# A helical minibinder against rice glutaredoxin-S11

The starting design is an 88-residue minibinder that rests its second and third helices, and the loop between them, against the glutaredoxin domain of monothiol glutaredoxin-S11 from Oryza sativa subsp. japonica. All structures and binding outcomes described here come from computation rather than measurement.

Target sequence: EDRLKALISSAPVMLFMKGTPDAPRCGFSSKVVNALKQAGVSFGAFDILSDEEVRQGLKTYSNWPTFPQLYYKSELIGGCDIVLELEKSGELKSTLSE

Starting binder sequence: SNNLSEEELKEQKELREQLIKLIKKMIKEFKKIMKEKGDEELVKMLKDYIDHLYDILERIDKLTLKNLKRFMEETKKMRKKAIKKAYN

Predicted structure:
Amino acid sequence: EDRLKALISSAPVMLFMKGTPDAPRCGFSSKVVNALKQAGVSFGAFDILSDEEVRQGLKTYSNWPTFPQLYYKSELIGGCDIVLELEKSGELKSTLSE
Amino acid sequence: SNNLSEEELKEQKELREQLIKLIKKMIKEFKKIMKEKGDEELVKMLKDYIDHLYDILERIDKLTLKNLKRFMEETKKMRKKAIKKAYN
Repeated sequence: EDRLKALISSAPVMLFMKGTPDAPRCGFSSKVVNALKQAGVSFGAFDILSDEEVRQGLKTYSNWPTFPQLYYKSELIGGCDIVLELEKSGELKSTLSE
Repeated sequence: SNNLSEEELKEQKELREQLIKLIKKMIKEFKKIMKEKGDEELVKMLKDYIDHLYDILERIDKLTLKNLKRFMEETKKMRKKAIKKAYN
């Protein structure tokens, strides 16, 4: 759990995804990466396919079973559908900015 | 609120059972499509979908009624897209 909190807090905007931003391994993860890039949001990323302990731990920690999972200041914003909803409403950058 | 009515608890149980059944049917259906069709893009998409469906199924007993409804709609959209792409 301490490792999960460290990963979640390793960047203000932190994305847990299948694959990497340069090589997403899932269409849901790819859509979130594209949304963040188009909004001009800097983000950290972690490939949960590389670490099953992190993958399973995040499901328990967040009580959310799927990826991607996007965190802002260590709080779960949501998965793909919520991020795309924010993008459609024009609120994605403002939600992830100070 | 955090407490469900007796009717909402019944709805949660029924929706969970429906979602489990749909997911298992879709995984079987997607595996059959991948065996019958050689399109690399389709196979990659279906493998990604199956992995996502297993994520839902693995923790489905812990999903709230709200999230069960959300995943039911997501899962139906996944199936529609997969069938459309497979059979054009």

On the binder's second helix, D51, D55 and E58 face a basic patch made of target K18, R55 and K59. Binder Y49, H52 and M78 gather around target F28, while binder I56, L63, N67 and F71 cover a target loop that runs through W64, P65 and T66. Every edit below is made in the binder, and each mutant is compared with the working design, the best found up to that point.

## Around target F28 and the W64–T66 loop

Our calculations indicate that H52R disfavors complex formation. In the second helix, H52 lies against target F28 and T66. Arginine keeps both contacts and adds a hydrogen bond to the backbone of target F67, but binder D55 leaves target T66, and binder R59 loses its bond to the backbone of target Q56. The longer side chain may gain its bond at its neighbors' expense.

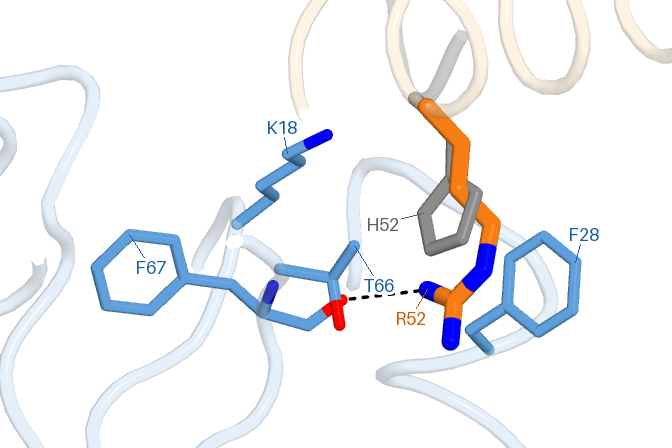
H52R near target K18, F28, T66 and F67, with the old side chain in gray, the new one in orange and target residues in blue. These views use one predicted model apiece and draw its polar contacts as dashes; only those that persist from model to model count as bonds in the text.

According to the structural model, F71T decreases binding. The phenylalanine reaches from the third helix across target W64, P65 and T66, whereas threonine only grazes the tryptophan. Binder E74 comes to lie against target D81, an acid beside an acid, which probably does little to replace the broad nonpolar face of the ring.

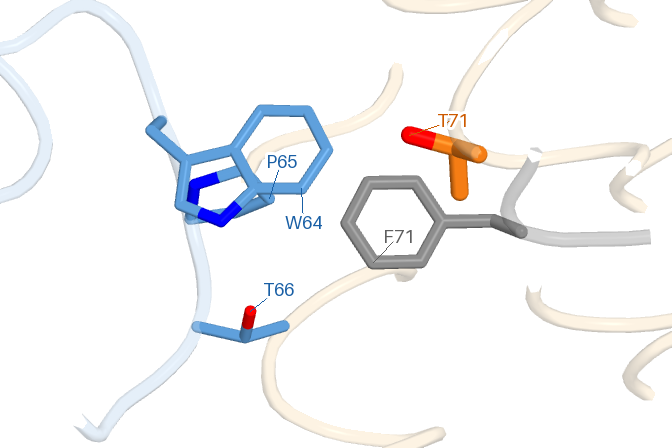
F71T beside target W64, P65 and T66.

I56N/F71H appears to impair predicted binding severely. Both original residues touch target T66, and F71 also covers target W64 and P65. The mutant cannot be placed reliably on the target, so its contacts are unknown. Burying two more polar side chains here is plausibly costly, though their separate shares cannot be judged.

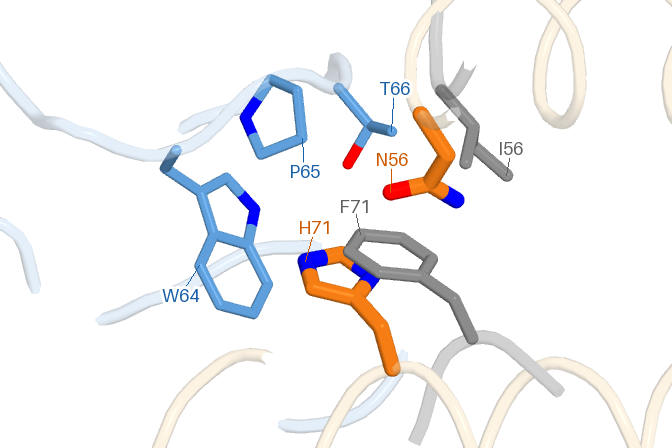
I56N/F71H with target W64, P65 and T66.

For R59I/L63I, the computed verdict is greatly improved binding. Binder I59 gives up the arginine's hydrogen bonds to target Q56 and T60 but still rests on target K59 and P65, and I63, in the binder's loop, keeps the leucine's contact with that proline. Elsewhere, binder D48 gains a hydrogen bond to the backbone of target G27, binder D55 a backbone hydrogen bond with target K59, and binder I56 a contact with target P65.

The compact, branched side chains may let the second helix seat more closely, although neither edit can be credited alone. Both are carried forward in the new working design.

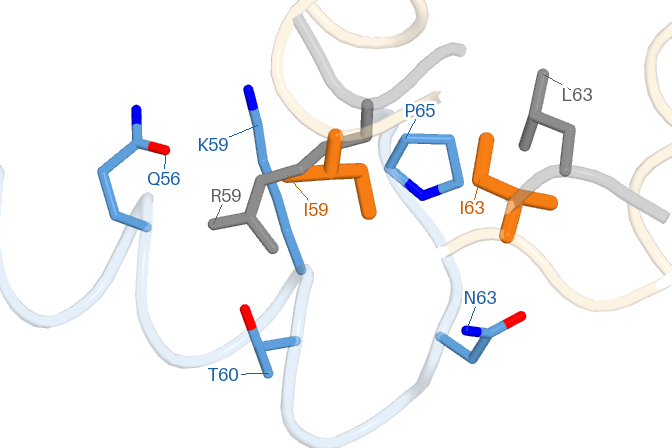
R59I/L63I among target Q56, K59, T60, N63 and P65.

## Polar contacts near target K59 and N63

Our calculations indicate that E58R/N67E strongly disfavors the complex. In the working design, E58 forms a salt bridge with target K59 and a hydrogen bond with target Q56. Binder N67, in the third helix, bonds to both the backbone and side chain of target N63 and leans on target W64. The mutant has no dependable bound arrangement. Placing a positive charge by the lysine could be responsible, as could losing the asparagine's hydrogen bond donor.

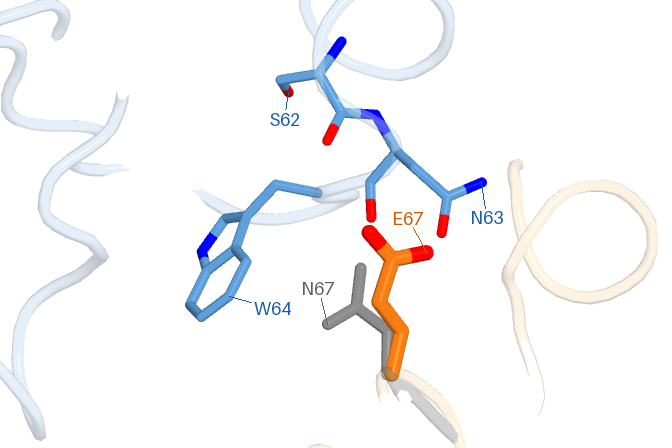
N67E near target S62, N63 and W64, with the mutant laid onto the earlier design's pose.

According to the model, H52L/T64S sharply decreases binding. Leucine still touches target F28 and T66. Serine, in the binder's loop, retains the threonine's hydrogen bonds to target N63 but no longer packs against it. Binder F71 also loses target T66, while binder D48 gains target F28. These shifts seem small for so large a penalty, which may reflect the loss of histidine's polar ring, threonine's methyl group, or both.

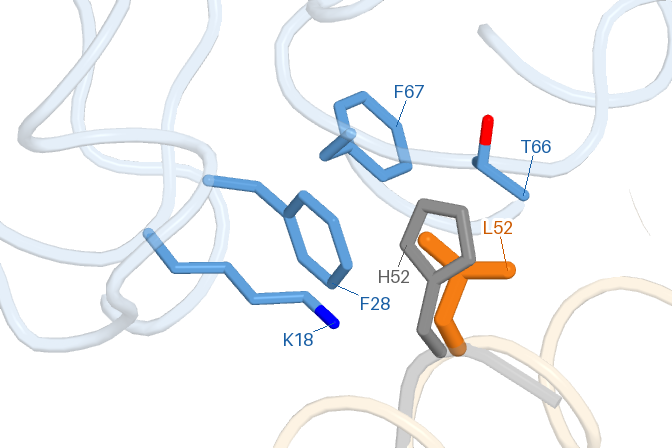
H52L with target K18, F28, T66 and F67.

## The binder's third helix

R70Y appears to improve predicted binding. In the working design, the arginine lies against target W64 and I82 and forms a salt bridge with target E85. Tyrosine gives up the bridge and keeps both packing partners. A rigid aromatic ring probably suits this nonpolar pair better than a flexible, charged chain does. R70Y joins R59I/L63I in the working design.

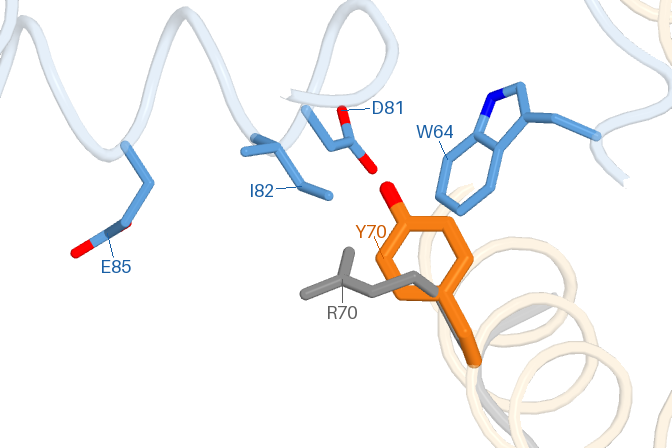
R70Y beside target W64, D81, I82 and E85.

For M72L, the verdict is that modelled binding holds steady. Although the position directly follows binder Y70 and F71, neither methionine nor leucine makes a lasting contact with the target, which may explain the indifference. The edit is not kept.

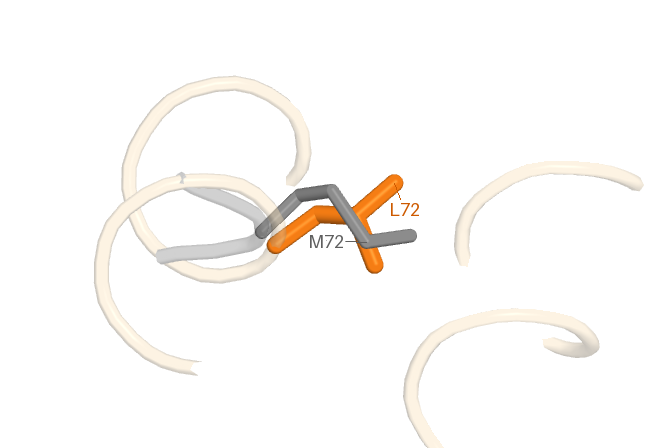
M72L, with no target residue close enough to be drawn.

Our calculations indicate that F71R/E74D disfavors association. Arginine touches target P65 and forms a hydrogen bond with target T66, but target W64 loses its contacts with both this position and binder N67. Shortening binder E74 to aspartate still leaves a negative charge near target D81. As with F71T, uncovering the tryptophan is a likely cost, though the second edit may contribute.

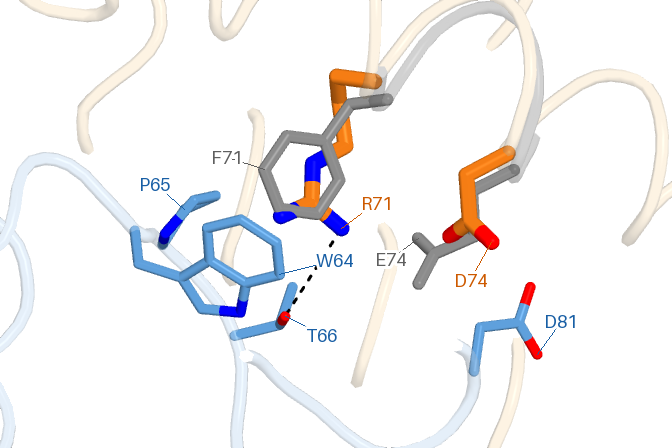
F71R/E74D near target W64, P65, T66 and D81.

## The target's basic patch and the neighboring loop

According to the structural model, K44A/D55L greatly decreases binding. Binder K44 only brushes target R25 and G27. Binder D55, by contrast, forms salt bridges with target K18, R55 and K59 and lies against target T66. No trustworthy pose emerges for the mutant. The aspartate is the likelier loss, since leucine cannot balance a cluster of positive charges, but the pair does not isolate it.

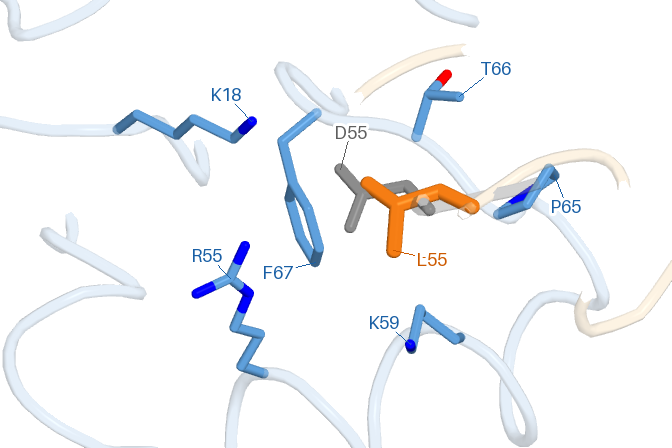
D55L among target K18, R55, K59, P65, T66 and F67.

D51R/F71I appears to impair computed binding heavily. Binder D51 pairs with target K18 and R55, whereas arginine, which shares their charge, finds no stable partner. Isoleucine keeps the phenylalanine's contacts with target W64 and P65 but misses target T66. Binder Y70 also slips off target I82, and binder E74 moves against target D81. Charge pairing and packing both change, and either could account for much of the decline.

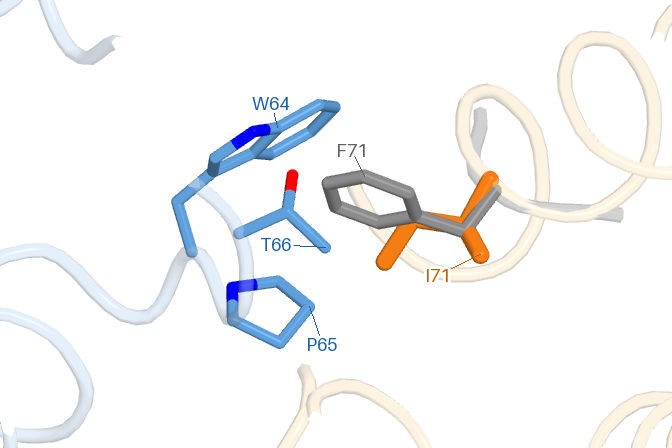
F71I beside target W64, P65 and T66.

For Y49F/I63F, the predicted verdict is much weaker binding. Binder F49 still meets target F28 without the hydroxyl, and binder F63 still meets target P65. The losses lie nearby: binder I56 parts from that proline, and backbone hydrogen bonds disappear between binder D55 and target K59 and between binder K62 and target N63. The bulkier ring in the loop may wedge the surfaces apart, although a role for the missing hydroxyl cannot be excluded.

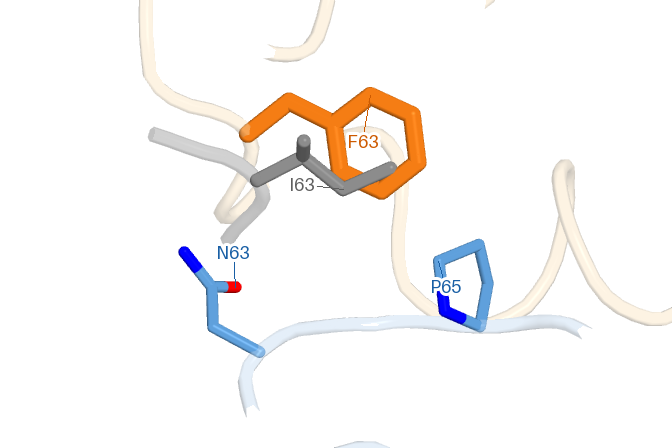
I63F next to target N63 and P65.

Our calculations indicate that N67Q strongly disfavors complex formation. Glutamine keeps the contact with target W64 and the bond to the backbone of target N63, but loses the bond to that residue's side chain. Binder T64 and D48 lose backbone hydrogen bonds with target N63 and G27 respectively, and binder I56 leaves target P65. A new bond from binder Y70 to target D81 does not make up the difference. Because the amide is unchanged, the result suggests that side-chain length matters here: one extra methylene seems to disturb the fit well beyond its own site.

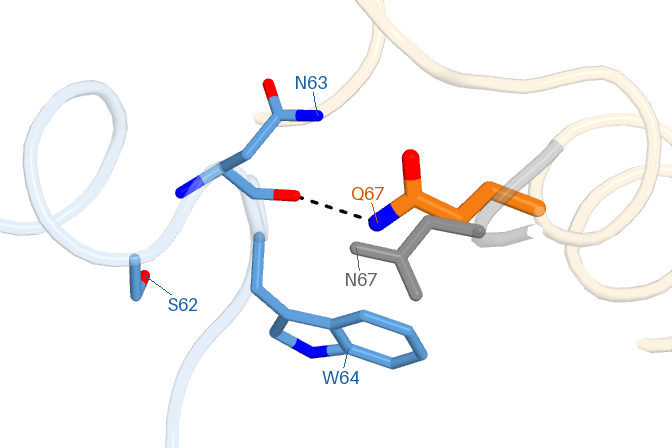
N67Q with target S62, N63 and W64.

## Along the binder's second helix and loop

According to the model, E58H leaves binding essentially unaffected. Histidine replaces the salt bridge to target K59 with a hydrogen bond, and it keeps a bond to target Q56 while also resting against it. Binder D55 loses its backbone hydrogen bond with target K59. Gains and losses seem to cancel, and the working design retains E58.

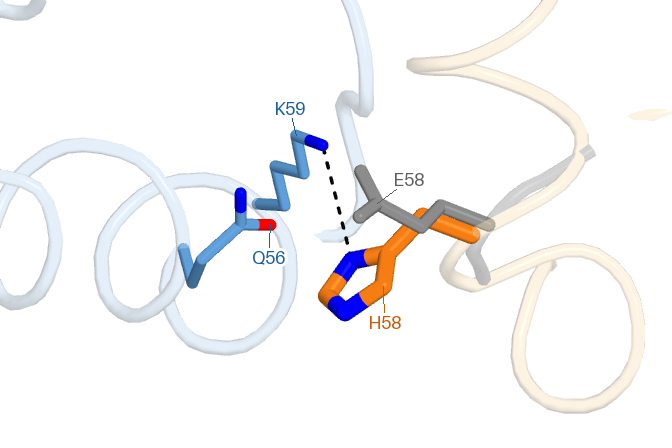
E58H beside target Q56 and K59.

I60V appears to have little effect on predicted binding. Neither side chain at this second-helix position stays in touch with the target, so trimming one carbon presumably takes nothing from the interface. The isoleucine remains.

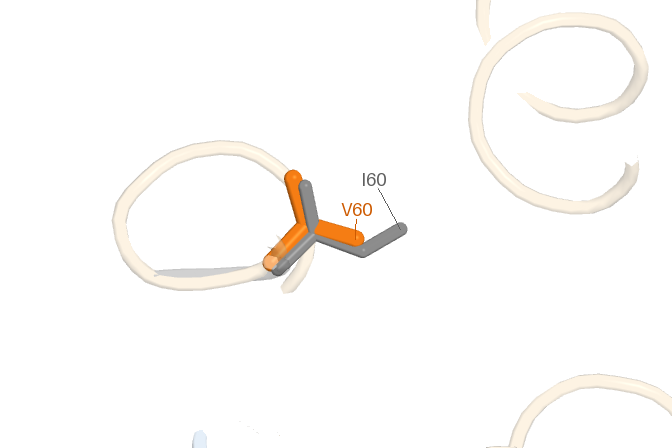
I60V, with no target residue near enough to show.

For T64Y, the computed verdict is roughly unchanged binding. Tyrosine loses the threonine's side-chain hydrogen bond to target N63 but preserves the backbone bond and the packing. The earlier serine kept both bonds and lost the packing, which hints that packing matters more, though H52L clouds that comparison. T64Y is not adopted.

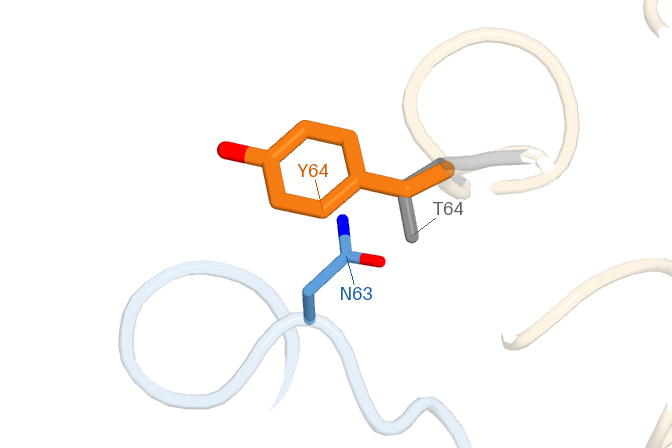
T64Y next to target N63.

Our calculations indicate that K44R is about neutral toward complex formation. The lysine has only a glancing contact with target R25 and G27, and the arginine has no persistent one. Little seems to be at stake in exchanging positive side chains at this edge of the second helix, and K44 stays.

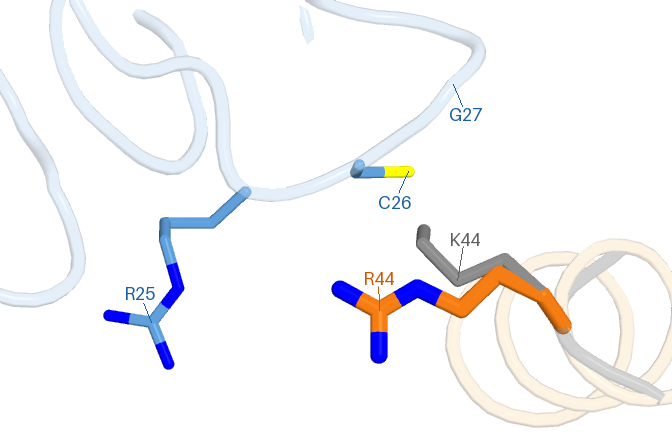
K44R near target R25, C26 and G27.

## The interface as a whole

The best design overall carries R59I/L63I/R70Y. It is predicted to bind far better than the starting design, and its interface is modelled with confidence.

Final binder sequence: SNNLSEEELKEQKELREQLIKLIKKMIKEFKKIMKEKGDEELVKMLKDYIDHLYDILEIIDKITLKNLKYFMEETKKMRKKAIKKAYN

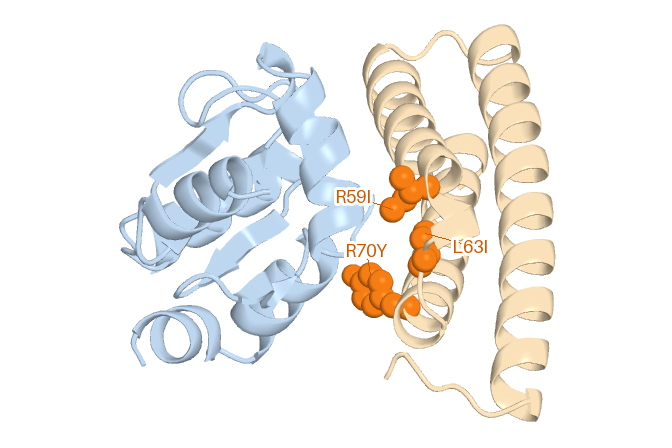
The whole final complex, with the target in pale blue, the binder in pale orange and the side chains changed by R59I/L63I/R70Y as orange spheres.

The predictions favor a binder that covers the target's W64–T66 loop with well-fitted, largely nonpolar side chains. Isoleucines at binder positions 56, 59 and 63 surround target P65, phenylalanine at binder position 71 spans the loop, and tyrosine at position 70 lies against target W64 and I82. Binder Y49, H52 and M78 extend the packing to target F28, with histidine preferred over arginine at position 52.

Beside this surface, the predictions favor aspartates at binder positions 51 and 55 to meet the target's basic patch, though that evidence comes from paired edits. The case for asparagine at binder position 67, bonding to target N63, is more direct. Binder positions 44, 58, 60, 64 and 72 each tolerate the edit tried there alone, without a clear predicted gain.

The changes to avoid are removing or reversing the charge of those aspartates, lengthening binder N67, putting a smaller or more polar residue in place of binder F71, and possibly adding bulk at binder position 63. In these models, an extra hydrogen bond is a poor trade when it comes with a loss of packing on the target's loop.